Engineer: The target is a bacterial leucine rich repeat variant: MGKRKTPEERADEERRYAGASTASSDDEFEPFFTDPNQAIRNVAALNPDASAAVLDRFADDRFWSVRIAVAEHPSTTRETLLRLLETDPRRRGVVHHAARERLEAEGVRFDEDGGIVAE

The starting binder is an antibody Fv: VH: EVQLVESGGGLVQPGGSLRLSCAASGFPISVYTIHWVRQAPGKGLEWVASISGYEGTTSYADSVKGRFTISADTSKNTAYLQMNSLRAEDTAVYYCARSLFIPDTPYLKGRGSPIRYWGQGTLVTVSS VL: DIQMTQSPSSLSASVGDRVTITCRASQSINRGLAWYQQKPGKAPKLLIYSAALLQSGVPSRFSGSRSGTDFTLTISSLQPEDFATYYCQQHYSIPLTFGQGTKVEIK

Predicted structure:
Amino acid sequence: MGKRKTPEERADEERRYAGASTASSDDEFEPFFTDPNQAIRNVAALNPDASAAVLDRFADDRFWSVRIAVAEHPSTTRETLLRLLETDPRRRGVVHHAARERLEAEGVRFDEDGGIVAE
Amino acid sequence: EVQLVESGGGLVQPGGSLRLSCAASGFPISVYTIHWVRQAPGKGLEWVASISGYEGTTSYADSVKGRFTISADTSKNTAYLQMNSLRAEDTAVYYCARSLFIPDTPYLKGRGSPIRYWGQGTLVTVSS
Amino acid sequence: DIQMTQSPSSLSASVGDRVTITCRASQSINRGLAWYQQKPGKAPKLLIYSAALLQSGVPSRFSGSRSGTDFTLTISSLQPEDFATYYCQQHYSIPLTFGQGTKVEIK
Repeated sequence: MGKRKTPEERADEERRYAGASTASSDDEFEPFFTDPNQAIRNVAALNPDASAAVLDRFADDRFWSVRIAVAEHPSTTRETLLRLLETDPRRRGVVHHAARERLEAEGVRFDEDGGIVAE
Repeated sequence: EVQLVESGGGLVQPGGSLRLSCAASGFPISVYTIHWVRQAPGKGLEWVASISGYEGTTSYADSVKGRFTISADTSKNTAYLQMNSLRAEDTAVYYCARSLFIPDTPYLKGRGSPIRYWGQGTLVTVSS
Repeated sequence: DIQMTQSPSSLSASVGDRVTITCRASQSINRGLAWYQQKPGKAPKLLIYSAALLQSGVPSRFSGSRSGTDFTLTISSLQPEDFATYYCQQHYSIPLTFGQGTKVEIK
């Protein structure tokens, strides 16, 4: 059972949430890639001002919710979406399927085995 | 294949209670947000309630607060809407729907995401 | 709460017509707007999300655009299967709110 947060710890957490929510330049996003709080990283990935480069960095996040946020973000590039796919069919989870759905909406076709059909 | 199947609709008298079920398949509800959206006959769409499958956070439209309770049972991959103190204006087709998980934080509180998947609905009629 | 004001409430059009439906948000919702199509007795179907992104399987004659808090759904050449009611919906914040709907009828 964790300790009750101090007023200072709560204030620091709220400041980091505010920073993630209001960031607009790539430099402002930098501290959030390594924030220990997965919800703060999720806030940053959901930020509408996150650039394609920022989203590509969040595509490597260990939290599935951050990676789904990347897959659904309008600024995420096709190259980043392709990186979210899982090549091993036994490991295809919710992130893979979110990325596939987005890629299909952008014109990418998939075969019966889940492979991309070359243009 | 993502599917949402509603059940539990029917005829109920004013003041009565009814529980709707939303059975999900093709995805674990524990990683998404589940909504109930209703449509009165001949009327538009109205959001009713949401539950975060991951955090368990719930939200309600003002029109149903205190009367309706949304819940989820991740072991059955099913969401529920318990409707109490039903009124004639609650008469509607009730849809279950899925959207993205959004963390419950001060800076995303109340934020939503597109509703990509809908069930086919279940009719609730509140009539004497 | 964010109000979504949709217009017109109904319109009549012929196959082949260009149809435009508008939706205005009462405050900024960034790009957080979806368009749904609904046919009688059926669930709504997502057409457009994030103001302009086409949902998978939706024909390219459907498009969405944004100018500030004003959003537009356009059907470039109306087809017989497009006669339906259309709803906008902000997906920016809870409570999620819908426009009143636009019924598109055959002329």

How does it sit?

Analyst: Structures and binding effects here are computational predictions, not experimental measurements. Numbering runs sequentially along each chain.

CDR-H3 spreads across the target's helices: VH L100 meets target I68 and E72, VH F101 meets target W64 and S65, and VH Y107 reaches target Y17. Nearby, VH P28 rests on target V94, and VH V31 on target W64 and V94. VL covers target loop residues P48 and P74.

Engineer: Briefly: VH Y54→V and binding?

Analyst: Predicted to impair it greatly. This CDR-H2 tyrosine lies against target F63 and W64 and hydrogen-bonds to target Q38. With valine, no reliable pose emerges. A short side chain probably cannot replace the ring on that aromatic patch. The start remains the baseline.

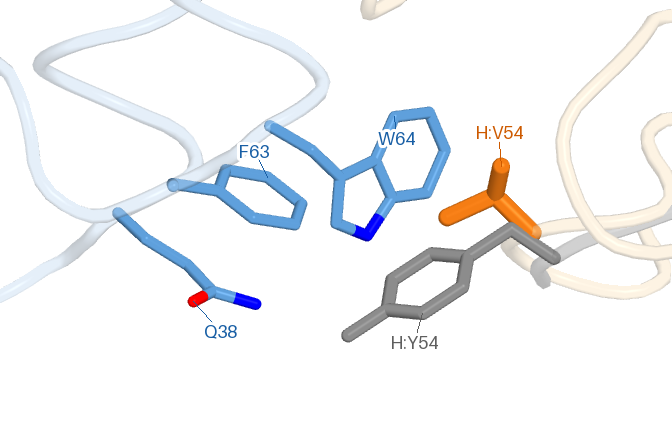
VH Y54→V overlaid on the earlier pose, with the old side chain gray, the new one orange, and target Q38, F63 and W64 blue. The close-ups each come from a single predicted structure, whose polar contacts are dashed; the text follows the consensus of the predictions, so the two can differ.

Engineer: How does VH F101→I affect recognition of the target?

Analyst: Predicted recognition suffers, so phenylalanine stays. Isoleucine leaves target W64 and S65 and only grazes target I68 and V94. The binder shifts, separating VH P103 from target N42, VH T105 from target Y17, and VL N30 from target P48. The ring seems to help seat CDR-H3.

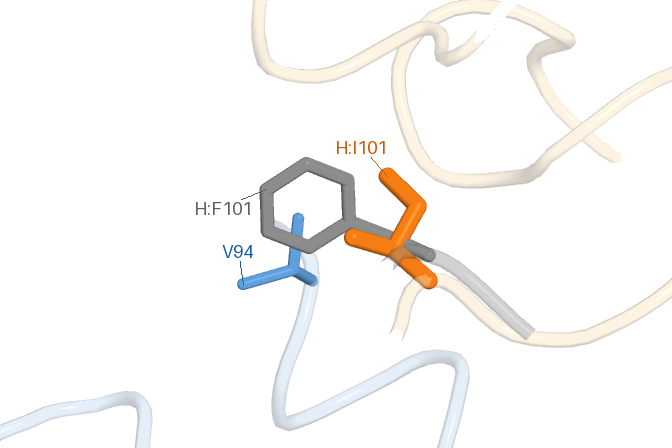
VH F101→I near target V94, with the old binder overlaid on the new pose.

Engineer: Quick check on VH P28→F: gain, loss, or wash?

Analyst: A predicted gain, and the new baseline. In CDR-H1, phenylalanine only brushes target V94, where proline sits snugly. Elsewhere, VH V2 meets target E101 and VL Y49 meets target P74, while VH Y54 loses target Q38 and F63, and VH Y117 its hydrogen bond to target E101. This mixed exchange offers no clear explanation.

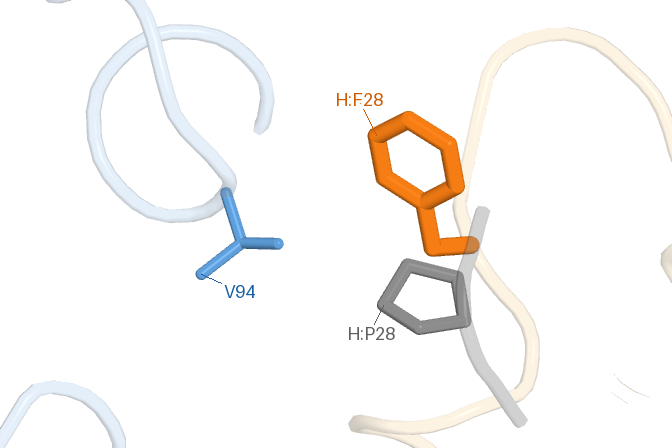
VH P28→F beside target V94.

Engineer: Does VH Y117→D make this a weaker binder?

Analyst: Yes, weaker by prediction, so tyrosine stays. At the end of CDR-H3, it lightly touches target E101, whereas aspartate finds no lasting partner. Target E72 loses its salt bridge with VH R98 and its packing with VH L100, instead hydrogen-bonding to VH Y32 and the VH F101 backbone. Added negative charge plausibly suits this acidic area poorly.

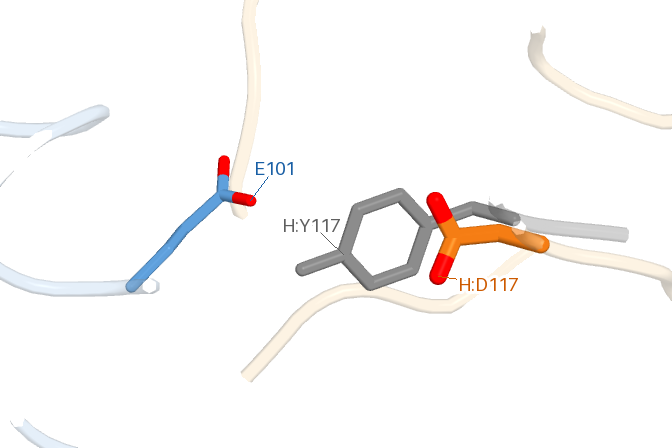
VH Y117→D beside target E101.

Engineer: What is the expected effect of VH R111→G on binding?

Analyst: Essentially none is expected, and the baseline keeps arginine. Neither residue holds a steady target contact from this CDR-H3 position, which may explain the tolerance. VH Y117 regains its hydrogen bond to target E101 without evident benefit.

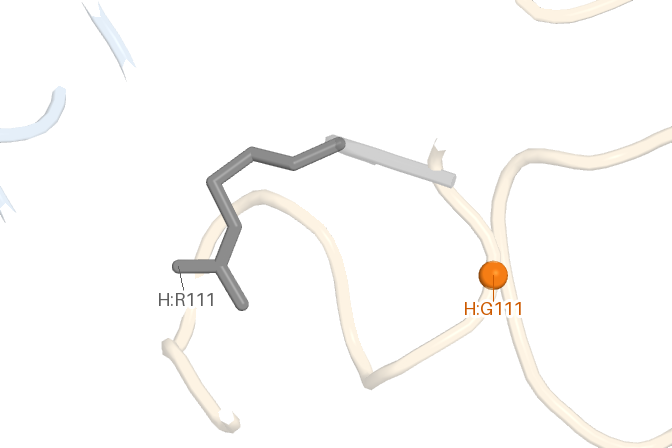
VH R111→G, with the old binder overlaid on the new pose and no target residue close enough to draw.

Engineer: Briefly: VH V31→I with VH L100→R, and binding?

Analyst: Predicted to impair it severely, so neither is kept. In the baseline, valine in CDR-H1 contacts target W64 and V94, and leucine in CDR-H3 contacts target E72. The variant has no trustworthy pose. Crowding is possible, but this round cannot assign blame to either substitution.

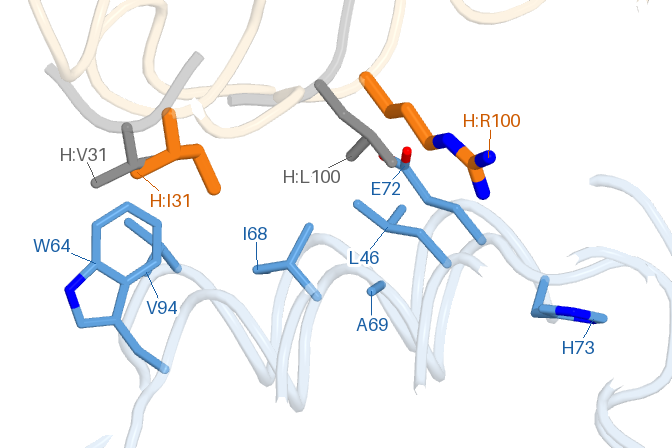
VH V31→I and VH L100→R among target L46, W64, I68, A69, E72, H73 and V94.

Engineer: Help me understand what VH G26→P plus VH R111→P does to recognition.

Analyst: Modelled recognition improves, and both enter the baseline. VH P111 settles against target P48, where arginine has no stable contact, and VH Y107 gains target E13. In CDR-H1, VH P26 gives up glycine's faint touch on target E101. Prolines restrict the backbone and might steady both loops, but their separate contributions are unknown.

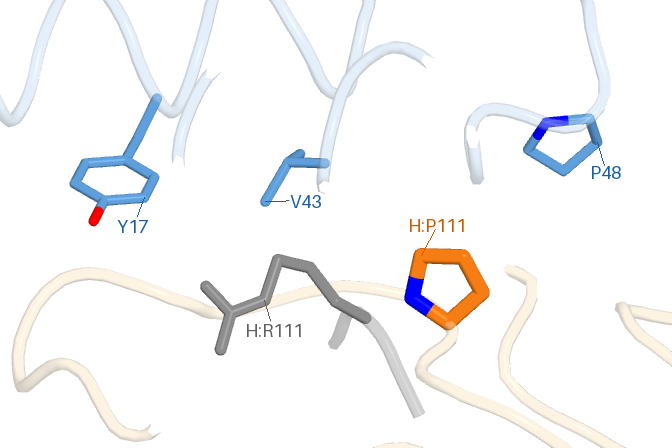
VH R111→P with target Y17, V43 and P48.

Engineer: VH V31→P: gain, loss, or wash?

Analyst: A computed loss, so valine stays. Proline keeps target W64 and V94 and adds target I68, which VH L100 also gains. However, VH Y32 loses target I68, VH F101 loses target S65, and VL Y49 loses target P74. The extra local contact apparently comes at a cost to the surrounding fit.

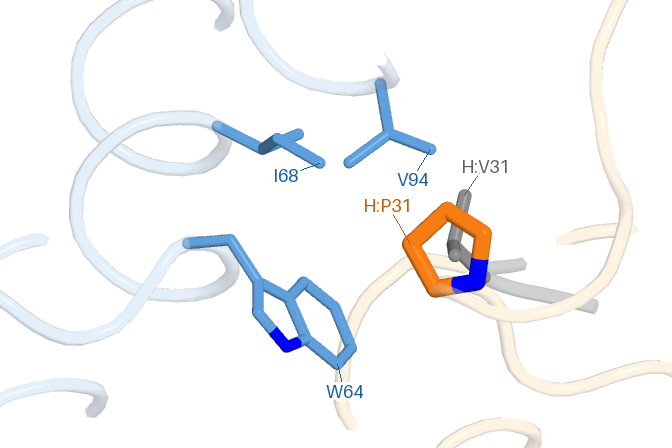
VH V31→P with target W64, I68 and V94.

Engineer: Does VL R31→F weaken the binder?

Analyst: Not weaker, just about equivalent in the predictions, and the baseline stands. This CDR-L1 arginine lies on target P48 and forms a salt bridge with target D49. Phenylalanine instead spreads over target S21, L46, N47 and P48. VH L108 gains target E13 and E14, while VH P111 leaves target P48. Broader packing may offset the lost charge pair.

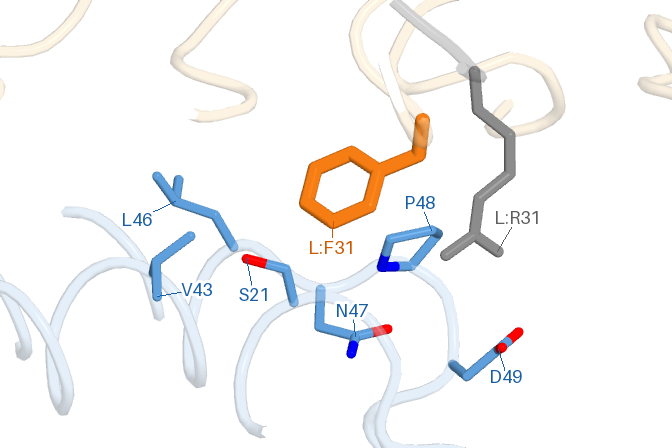
VL R31→F with target S21, V43, L46, N47, P48 and D49.

Engineer: I need a short answer: what should VH V31→L do to binding?

Analyst: It is expected to diminish binding sharply and is not kept. Leucine touches target W64 and V94 as valine does, but VH Y32 comes off target I68, VH F101 comes off target S65, and the salt bridge from VH R98 to target E72 breaks. The longer side chain probably displaces its neighbours.

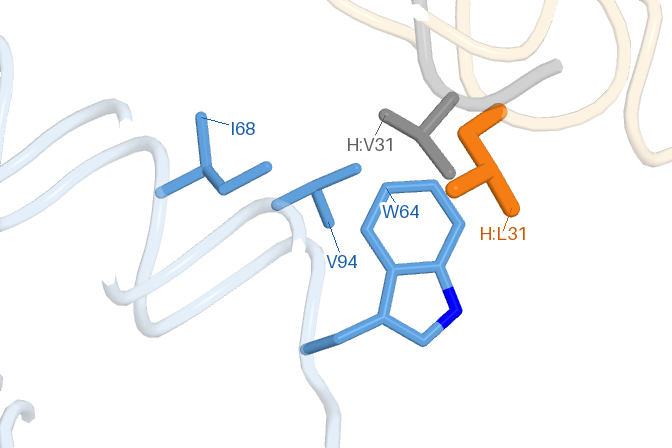
VH V31→L with target W64, I68 and V94.

Engineer: Briefly: VH L100→Y and binding?

Analyst: Predicted to impair it greatly, so leucine stays. Leucine contacts target A69 and E72. Tyrosine adds target L46 and I68 and hydrogen-bonds to target S65, including its backbone. Yet the pose moves, parting VH Y32 from target I68, VH F101 from target S65, and VH P103 from target A39. The bulky ring seems to win its own contacts by unseating others.

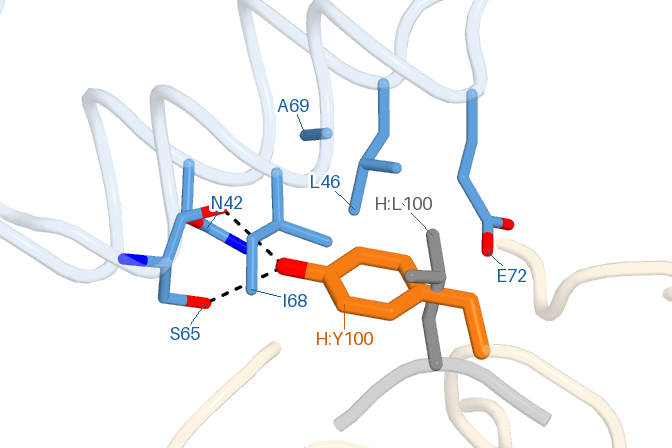
VH L100→Y among target N42, L46, S65, I68, A69 and E72.

Engineer: How well is the target recognised with VH V31→T and VH P103→Y together?

Analyst: Predicted recognition suffers badly, and both are dropped. Threonine retains target W64 and V94 but brings a hydroxyl to a hydrophobic patch. In CDR-H3, tyrosine keeps proline's contact with target A39 and loses target N42. VH Y107 also loses target E13. Polarity, bulk or altered loop shape could be responsible, since neither substitution is isolated.

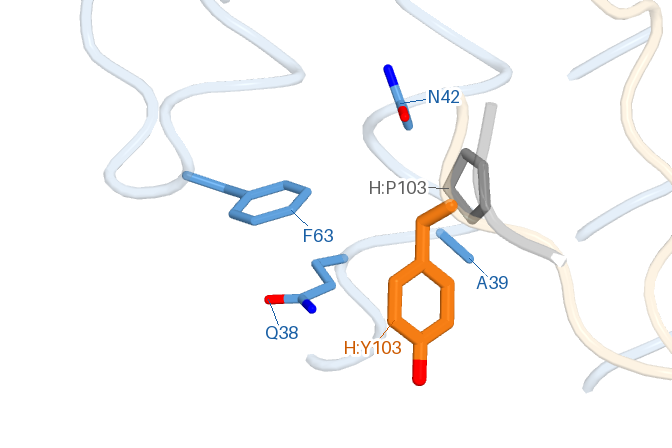
VH P103→Y with target Q38, A39, N42 and F63.

Engineer: Quick check on VH V31→I with VH Y107→F: gain, loss, or wash?

Analyst: A predicted loss, leaving the baseline unchanged. Isoleucine holds target W64 and V94, but VH Y32 loses target I68. Without its hydroxyl, the ring at VH 107 keeps target E14 and Y17 and gives up target R10 and E13. Tyrosine may suit those charged neighbours better, though either substitution could account for this round.

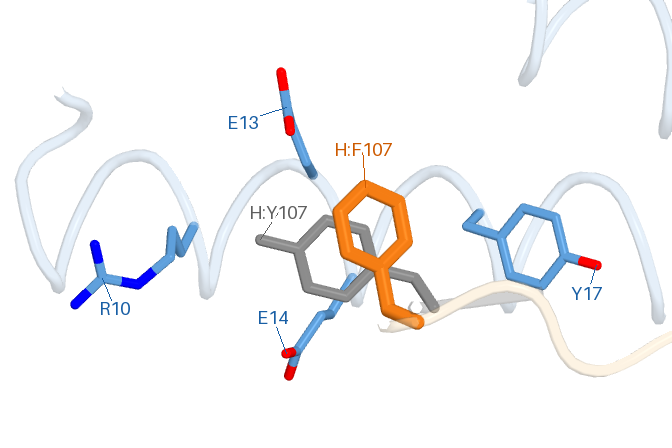
VH Y107→F with target R10, E13, E14 and Y17.

Engineer: Does VH G53→P make it a weaker binder?

Analyst: Not weaker; predicted stronger, in fact, and it joins the baseline. Neither residue at this CDR-H2 position contacts the target steadily, and VH P111 loses target P48, so contacts do not explain the gain. Proline might stiffen the loop that presents VH Y54.

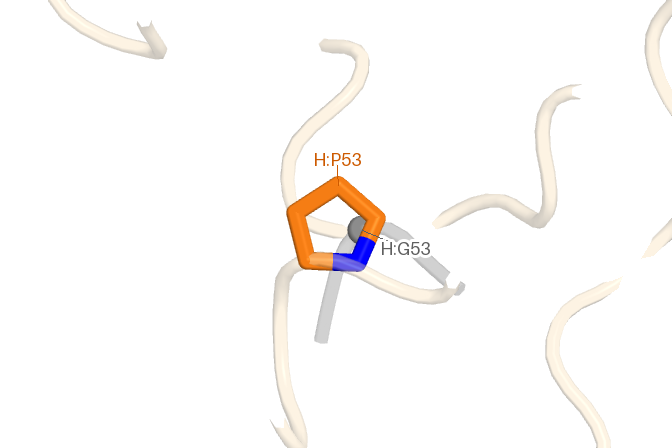
VH G53→P, with no target residue close enough to draw.

Engineer: Which design is best overall?

Analyst: The one carrying G26→P, P28→F, G53→P and R111→P, all in VH. It is predicted to bind far better than the start, with a confidently modelled interface.

Its sequence is: VH: EVQLVESGGGLVQPGGSLRLSCAASPFFISVYTIHWVRQAPGKGLEWVASISPYEGTTSYADSVKGRFTISADTSKNTAYLQMNSLRAEDTAVYYCARSLFIPDTPYLKGPGSPIRYWGQGTLVTVSS VL: DIQMTQSPSSLSASVGDRVTITCRASQSINRGLAWYQQKPGKAPKLLIYSAALLQSGVPSRFSGSRSGTDFTLTISSLQPEDFATYYCQQHYSIPLTFGQGTKVEIK

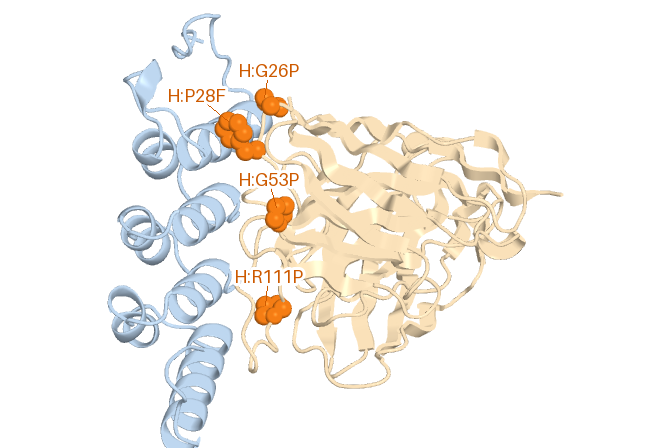
The final complex, with the target pale blue, the binder pale orange, and side chains that differ from the start as orange spheres.

Engineer: What does this target want from a binder?

Analyst: The predictions favor aromatic rings at VH Y54 and F101 around target W64, compact valine at VH 31 against target W64 and V94, and leucine at VH 100 beside target E72. The best model also pairs VH R98 with target E72 and E101, and VH R116 with target E72. It keeps VH P103 on target A39 and N42, and VH Y107 on target E13, E14 and Y17, though support for those two comes only from paired substitutions. Near target P48, VL 31 accepts arginine or phenylalanine.

Predicted gains come from around this core: phenylalanine at VH 28, proline at VH 53, and prolines together at VH 26 and 111. The predictions argue against replacing the central rings with smaller aliphatic side chains, putting leucine or proline at VH 31, adding bulk at VH 100, or placing an acid at VH 117. They favor preserving the surrounding fit over adding contacts at any single residue.